# Reshaping a minibinder for a PucR helix-turn-helix protein

The target is a PucR C-terminal helix-turn-helix domain-containing protein from Peribacillus.

Target sequence: MAINYRAFSTSAFYEDLGIFRLIQLIQHDQGTAHFIEDYLSPLISYDKEYGTELLLTLAKYFELDRSKKLTAHKLHVVRQTLYHRLEKIKKILDFDFDMPENRLNVEIALKAYQLKQQVGVPAK

Starting binder: MTFEEYLEEMSDEELERYFREVLGFIEFVEAVVLKLSRSMSPEERKEYLREFYEAKAEILRAFGRVFERKARRAQ

Co-folded model of the target and the binder:
Amino acid sequence: MAINYRAFSTSAFYEDLGIFRLIQLIQHDQGTAHFIEDYLSPLISYDKEYGTELLLTLAKYFELDRSKKLTAHKLHVVRQTLYHRLEKIKKILDFDFDMPENRLNVEIALKAYQLKQQVGVPAK
Amino acid sequence: MTFEEYLEEMSDEELERYFREVLGFIEFVEAVVLKLSRSMSPEERKEYLREFYEAKAEILRAFGRVFERKARRAQ
């Protein structure tokens, strides 16, 4: 299995953010599902079909406050490799997640996906 | 990292842009919360709305504290 199911299971990604409380309040509404569909679905499908971990790469990038240096270090790749992965993610998603106007929407989509993946996962 | 620490690390320009986006998101969530609350019992609705407005207040207070600290450092 090439898909990394643990990408969102124990993430401290914005765990203390008030945004998490807001997303949790509406997590079952179709509006939340639309965020995942609009912003992450192409990447989720790509990873599933090709056995890549580009979604994990994007999640780590945002978790580390969009630091390319820290993200490359955390993923154990050189920065040039990370740059190529991020460029591929942009091509697959067909929008620039580094643009300020897309930042919050990507954060919301990643959090919503994290919540969806954690629901129904039993405690270890 | 806390939400406040996350905000503190932003430049003043990034923080202002992010704040405007968060305000829009809060408005979106409020609309959804009000919609969903209409199908709840009165007791459930009261608790649900309380949770939303407490979360909204917490977010806005965090922004206020960070803006205040940044303004004091500029003096």

Every structure and outcome here is a computational prediction, not a laboratory measurement.

## 1. E9R+E68A

Q: Binder E9, in helix 1, sits near the target's similarly charged D65, while binder E68 makes no lasting contact. Is E9R+E68A predicted to improve on the starting design?

A: Yes, greatly, and this candidate becomes the incumbent, the design to build on. R9 forms a salt bridge with target D65. Relieving repulsion probably helps, though neither replacement is tested alone.

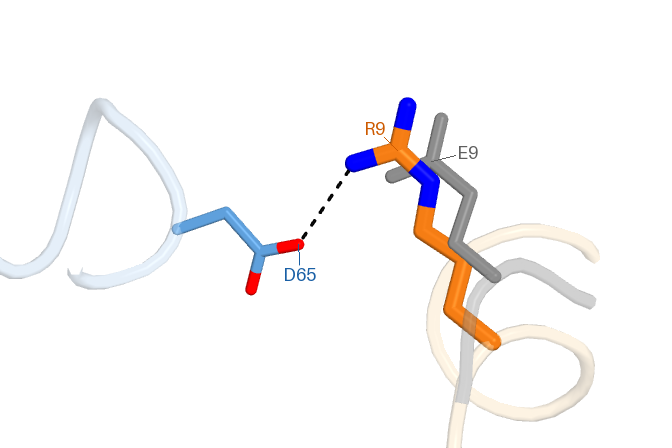
E9R beside target D65, with the old side chain gray, the new one orange and the target blue. Here and below, any dashes link polar atoms that lie close in one sampled model; the description keeps to bonds found in a majority of the models.

## 2. L23M+V32K

Q: In binder helix 2, L23 has no stable contact, and V32 rests against target I26 and D29. Does L23M+V32K improve predicted binding?

A: No, it's roughly neutral, so the incumbent stays. M23 remains unengaged, and K32 only grazes target I26, D29 and G31. Binder F28 gains contact with I26, perhaps compensating.

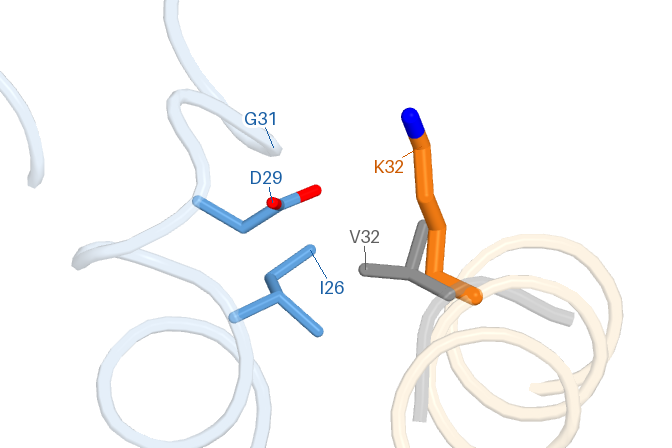
V32K with target I26, D29 and G31.

## 3. A55L

Q: Binder A55, in helix 3, lies against target R21. How should A55L rank in predicted binding?

A: Below the incumbent. Leucine reaches target R21 and L22, but binder F3 and Y6 lose contact with target Y14. The extra bulk may disturb how the binder sits.

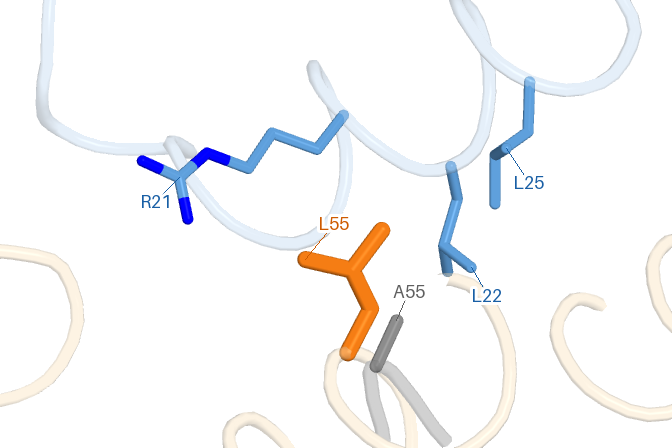
A55L with target R21, L22 and L25.

## 4. A55Q+I59Q

Q: Binder A55 touches target R21, and I59, a turn along, covers target G18, I19 and L22. Does A55Q+I59Q do anything to binding?

A: Yes, it sharply weakens predicted binding. The candidate cannot be placed reliably, so its contacts are unknown. Polar glutamine plausibly suits I59's hydrophobic patch poorly, but either replacement could contribute.

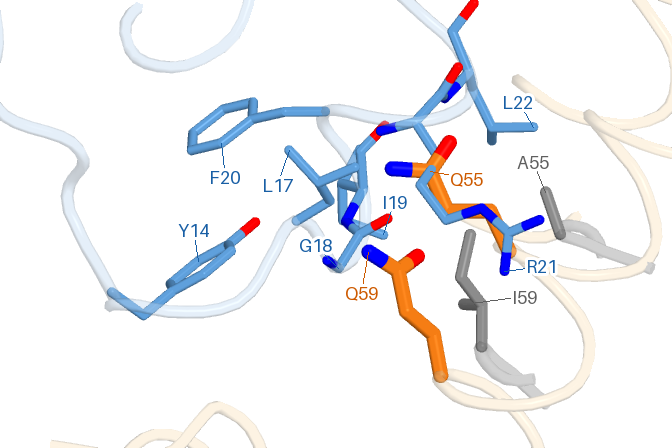
A55Q+I59Q laid onto the earlier pose, near target G18, I19, R21 and L22.

## 5. E58R

Q: Binder E58, in helix 3, forms a salt bridge with target R21. Is E58R bad news for predicted binding?

A: Yes, it is. R58 finds no steady partner. The likely cost is trading an attractive charge pair for two nearby positive charges.

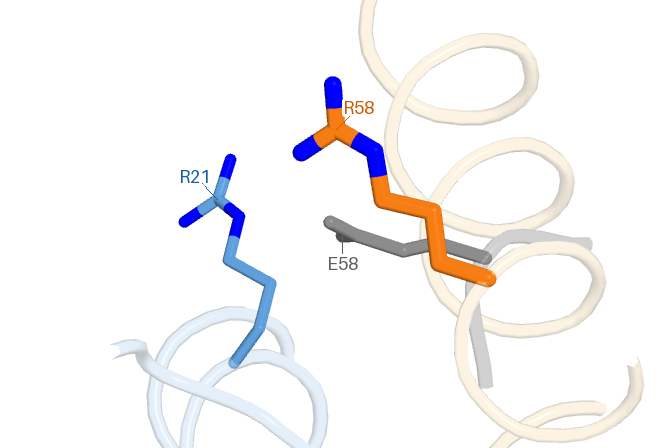
E58R with target R21.

## 6. E21N

Q: Binder E21, in helix 2, leans on target E101 and L104. What does E21N do to the modelled interaction?

A: Nothing notable, and the incumbent stays. N21 keeps only the L104 contact, while binder R17 pairs with target E101. A negative charge seems dispensable here.

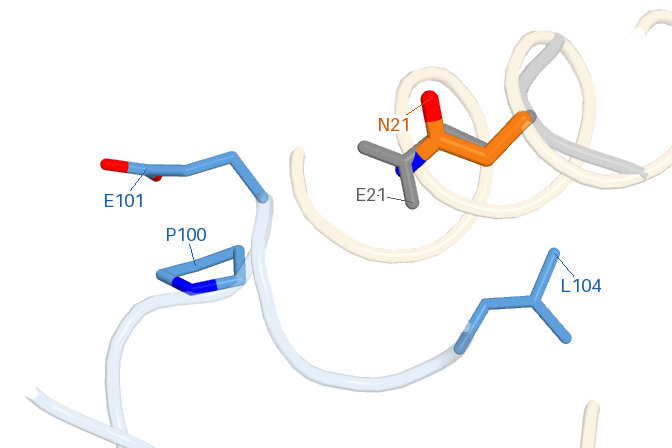
E21N with target P100, E101 and L104.

## 7. F3R+I26E

Q: Binder F3, in helix 1, nestles against target Y14, G18 and I19, with a backbone hydrogen bond to D16. Binder I26 skims target L22. Is F3R+I26E a predicted improvement?

A: No, a large step backward. The pose shifts, with R3 forming salt bridges to target E15 and D16, and E26 still skimming L22. The new bridges apparently cannot replace aromatic packing, though E26 may share the blame.

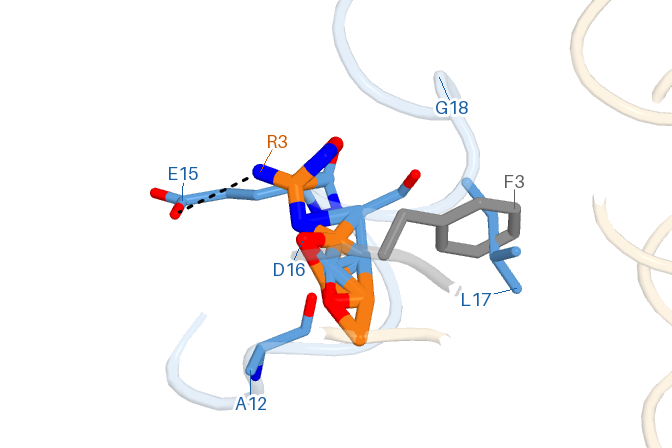
F3R near target E15, D16 and G18, with the old binder laid onto the new pose.

## 8. R9Y+L36K

Q: Binder R9 pairs with target D65, and binder L36, in helix 2, touches target D29. Does R9Y+L36K improve computed binding?

A: No, it's about even, and neither is kept. Y9 has no lasting contact, while K36 adds a salt bridge to D29. One bridge may offset the other, or position 9 may mainly need to avoid negative charge.

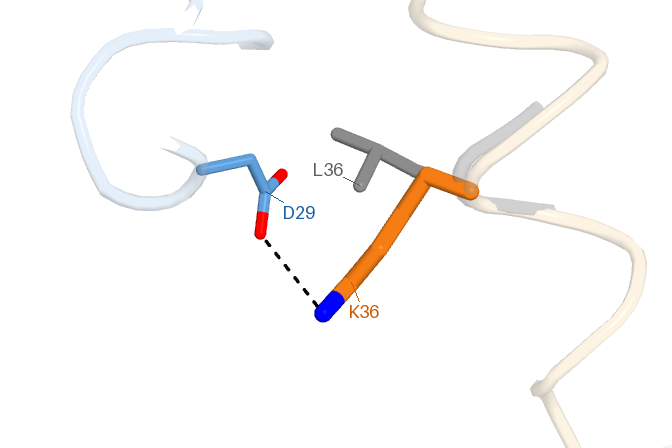
L36K with target D29.

## 9. M1N

Q: The binder's terminal M1 hydrogen-bonds to target E15, backbone to backbone. Where does M1N rank in the predictions?

A: Below the incumbent. N1 disengages, and binder F3 loses its hold on target Y14 and D16. The contacts don't explain why a side-chain replacement breaks a backbone bond.

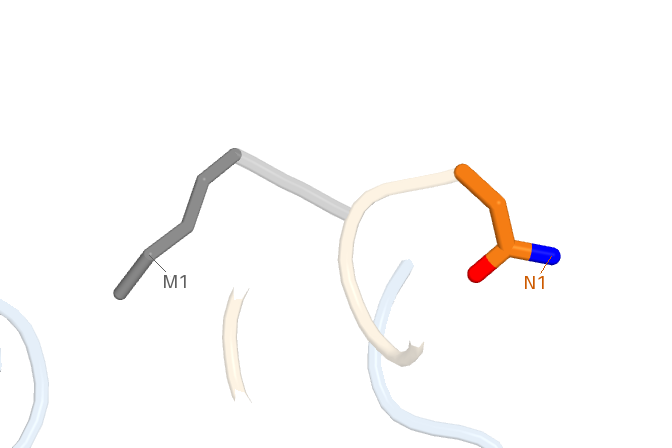
M1N, with the old binder laid onto the new pose.

## 10. V22A+F28Y

Q: In binder helix 2, V22 meets target I19 and L104, and F28 meets target G31, H34 and F35. Does V22A+F28Y affect binding at all?

A: Yes, it strengthens predicted binding and becomes the incumbent. A22 only brushes valine's old partners. Y28 keeps the ring's contacts, adds target I26 and hydrogen-bonds to G31's backbone. That bond is a plausible reason, although the replacements aren't separated.

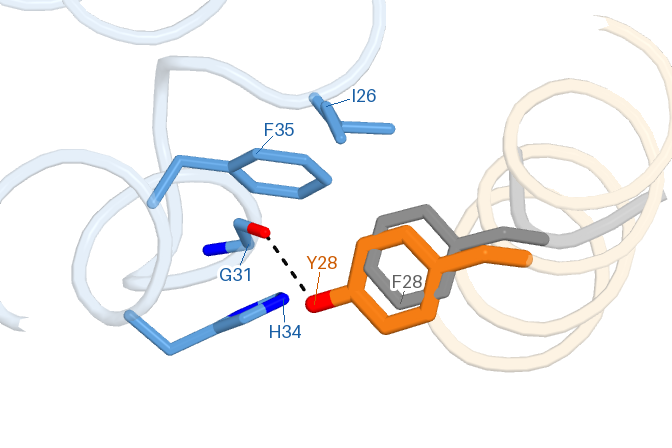
F28Y with target I26, G31, H34 and F35.

## 11. Y18F

Q: Binder Y18, in helix 2, lies against target R103, L104 and E107, hydrogen-bonding to the last. Is Y18F bad news?

A: Yes, predicted binding is far worse. F18 retains only L104. Since just the hydroxyl is removed, its bond to E107 probably anchors the ring.

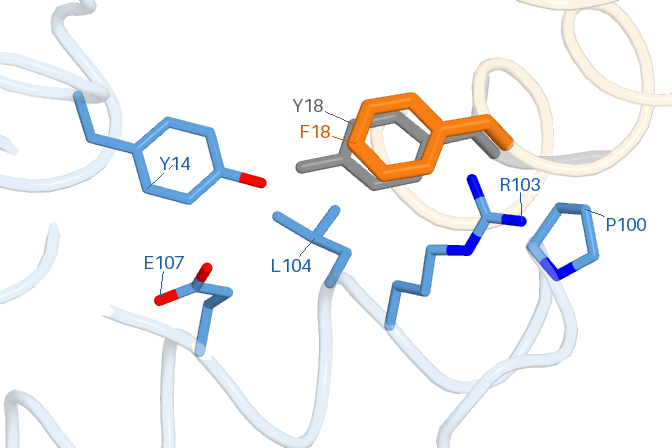
Y18F with target R103, L104 and E107.

## 12. F3L+Y28R

Q: Binder F3 covers target Y14, G18 and I19, while binder Y28 spans target I26, G31, H34 and F35. What does F3L+Y28R do to the interaction?

A: It is predicted to loosen it. L3 merely grazes target E15 and D16, and R28 keeps only F35. Both sites appear to prefer broad rings, though their shares of the loss are unknown.

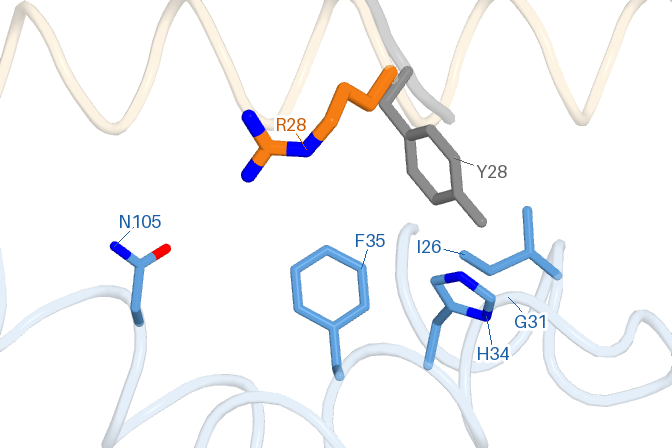
Y28R with target I26, G31, H34 and F35.

## 13. Y28S+V29I

Q: Binder Y28 bonds to target G31 amid its packing contacts, and neighboring V29 touches target L22 and I26. Is Y28S+V29I expected to beat the incumbent?

A: No, it falls far behind. I29 keeps valine's partners, but S28 loses all steady contact, suggesting that serine's hydroxyl is little use without the ring's reach.

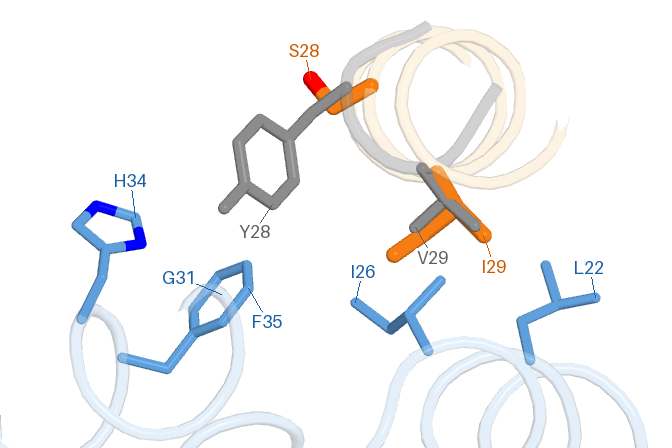
Y28S+V29I with target L22, I26, G31, H34 and F35.

## 14. R9E+Y18F

Q: Binder R9 bridges to target D65, and binder Y18 hydrogen-bonds to target E107. Does R9E+Y18F improve predicted binding?

A: No, it makes it much worse. Both links vanish, leaving F18 against target E101 and L104. Y18F alone is already very costly, so R9E's contribution is unclear.

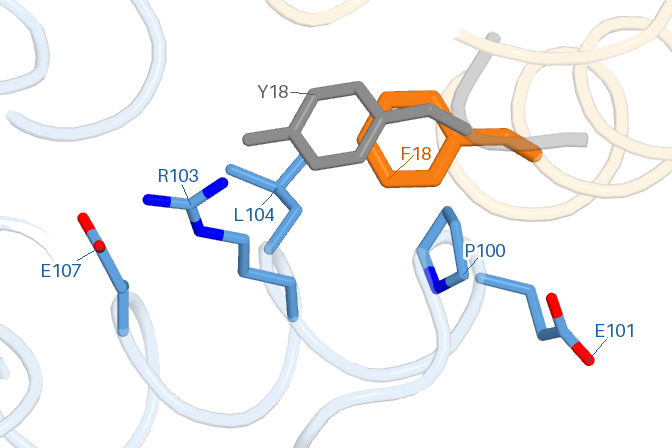
Y18F with target E101, R103, L104 and E107.

## 15. F25Y+E51V

Q: Binder F25, in helix 2, sits among target I19, L22, I23, F35 and I108. Binder E51 brushes target R21 and L25. How should F25Y+E51V rank?

A: Below the incumbent in predicted binding. Y25 loses I23, and V51 brushes only L25. This greasy pocket probably disfavors a hydroxyl, though E51V may also matter.

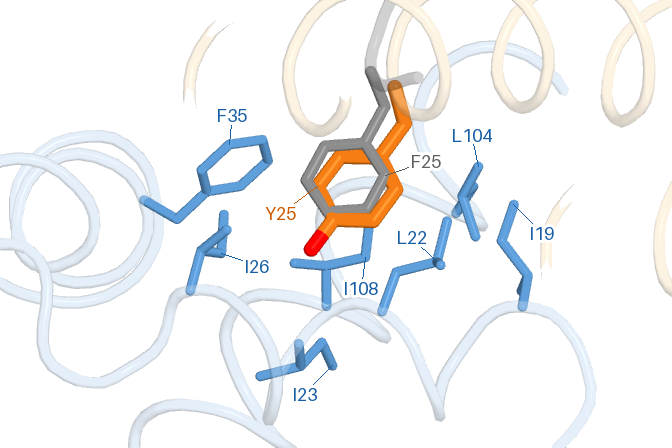
F25Y with target I19, L22, I23, F35 and I108.

## 16. R17I

Q: Binder R17, in helix 2, touches target P100 and forms a salt bridge with E101. Does R17I change binding?

A: Yes, it strengthens modelled binding, giving a new incumbent. I17 packs against both P100 and E101. A compact hydrophobic contact may be worth more here than a flexible charge pair.

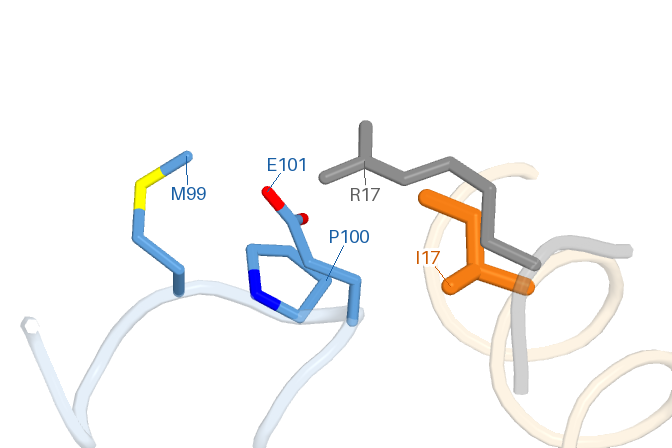
R17I with target M99, P100 and E101.

## 17. T2I+Y18E

Q: Binder T2 lightly touches the target's Y14–D16 loop, while binder Y18 holds target R103, L104 and E107. Is T2I+Y18E bad news?

A: Yes, computed binding weakens. I2 meets target F13, and E18 abandons tyrosine's partners to hydrogen-bond with target Y14. Losing the ring and bringing negative charge toward E107 are likely costs, though T2I's role is unresolved.

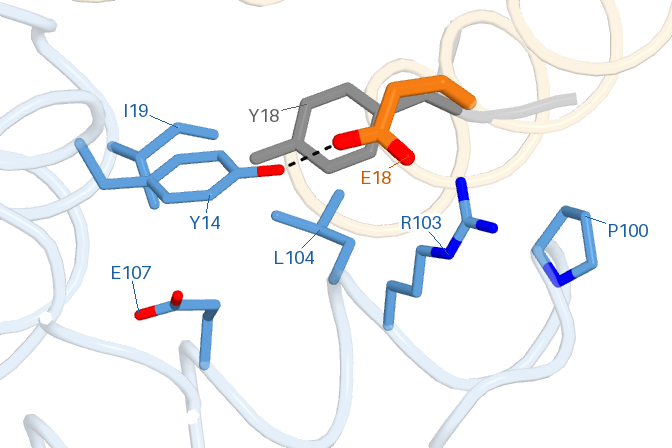
Y18E with target Y14, R103, L104 and E107.

## 18. Y28V+A55Q

Q: Binder Y28 covers target I26, G31, H34 and F35, and binder A55 adjoins target R21. What does Y28V+A55Q do to the interaction?

A: It loosens the predicted interaction. V28 makes no stable contact, while Q55 reaches target R21 and L22. Valine is probably too short, and glutamine may crowd its site, echoing A55L.

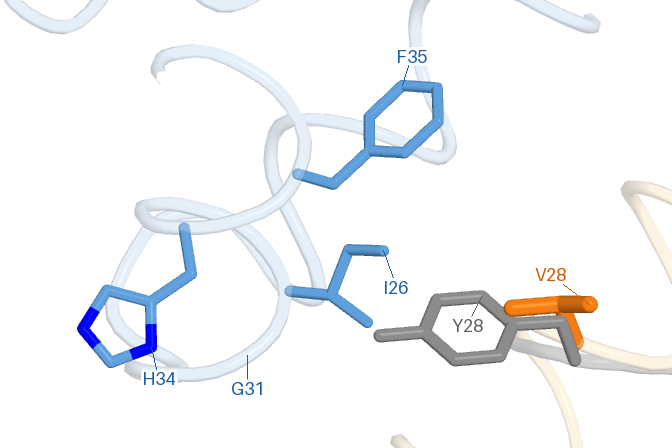
Y28V with target I26, G31, H34 and F35.

## What this target wants

The best design is candidate 16, carrying E9R+R17I+V22A+F28Y+E68A. It is predicted to bind far better than the start, with a confidently modelled interface.

Final binder: MTFEEYLERMSDEELEIYFREALGFIEYVEAVVLKLSRSMSPEERKEYLREFYEAKAEILRAFGRVFARKARRAQ

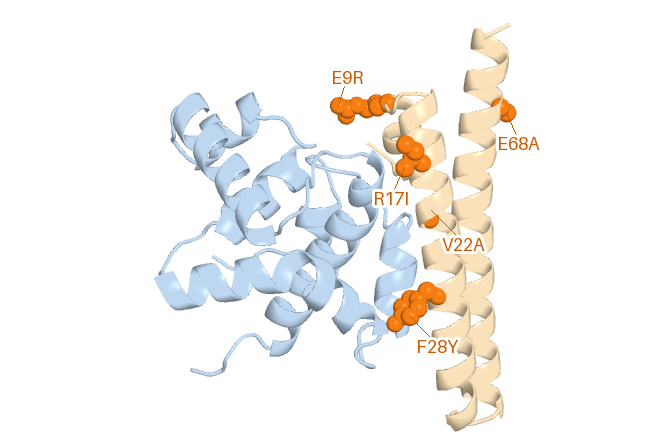
The final complex, with the target pale blue, the binder pale orange and replaced side chains as orange spheres.

The predictions favor aromatic binder residues matched to their surroundings. Phenylalanine suits position 3, against target Y14, G18 and I19, and position 25, in the hydrophobic pocket. Tyrosine suits positions 18 and 28, where target E107 and the G31 backbone offer hydrogen bonds. The evidence is cleanest at 18, the only one of these replaced alone.

Around those rings, the predictions favor isoleucine at 17, a small alanine at 55, methionine at 1 and probably a hydrophobic residue at 59. Charges do best when they complement the target: glutamate at 58 facing R21, and arginine, or perhaps just a non-acidic residue, at 9 facing D65.

The modelled results argue against replacing the rings with small or charged side chains, removing Y18's hydroxyl, adding one at 25, enlarging 55 or reversing the charge at 58.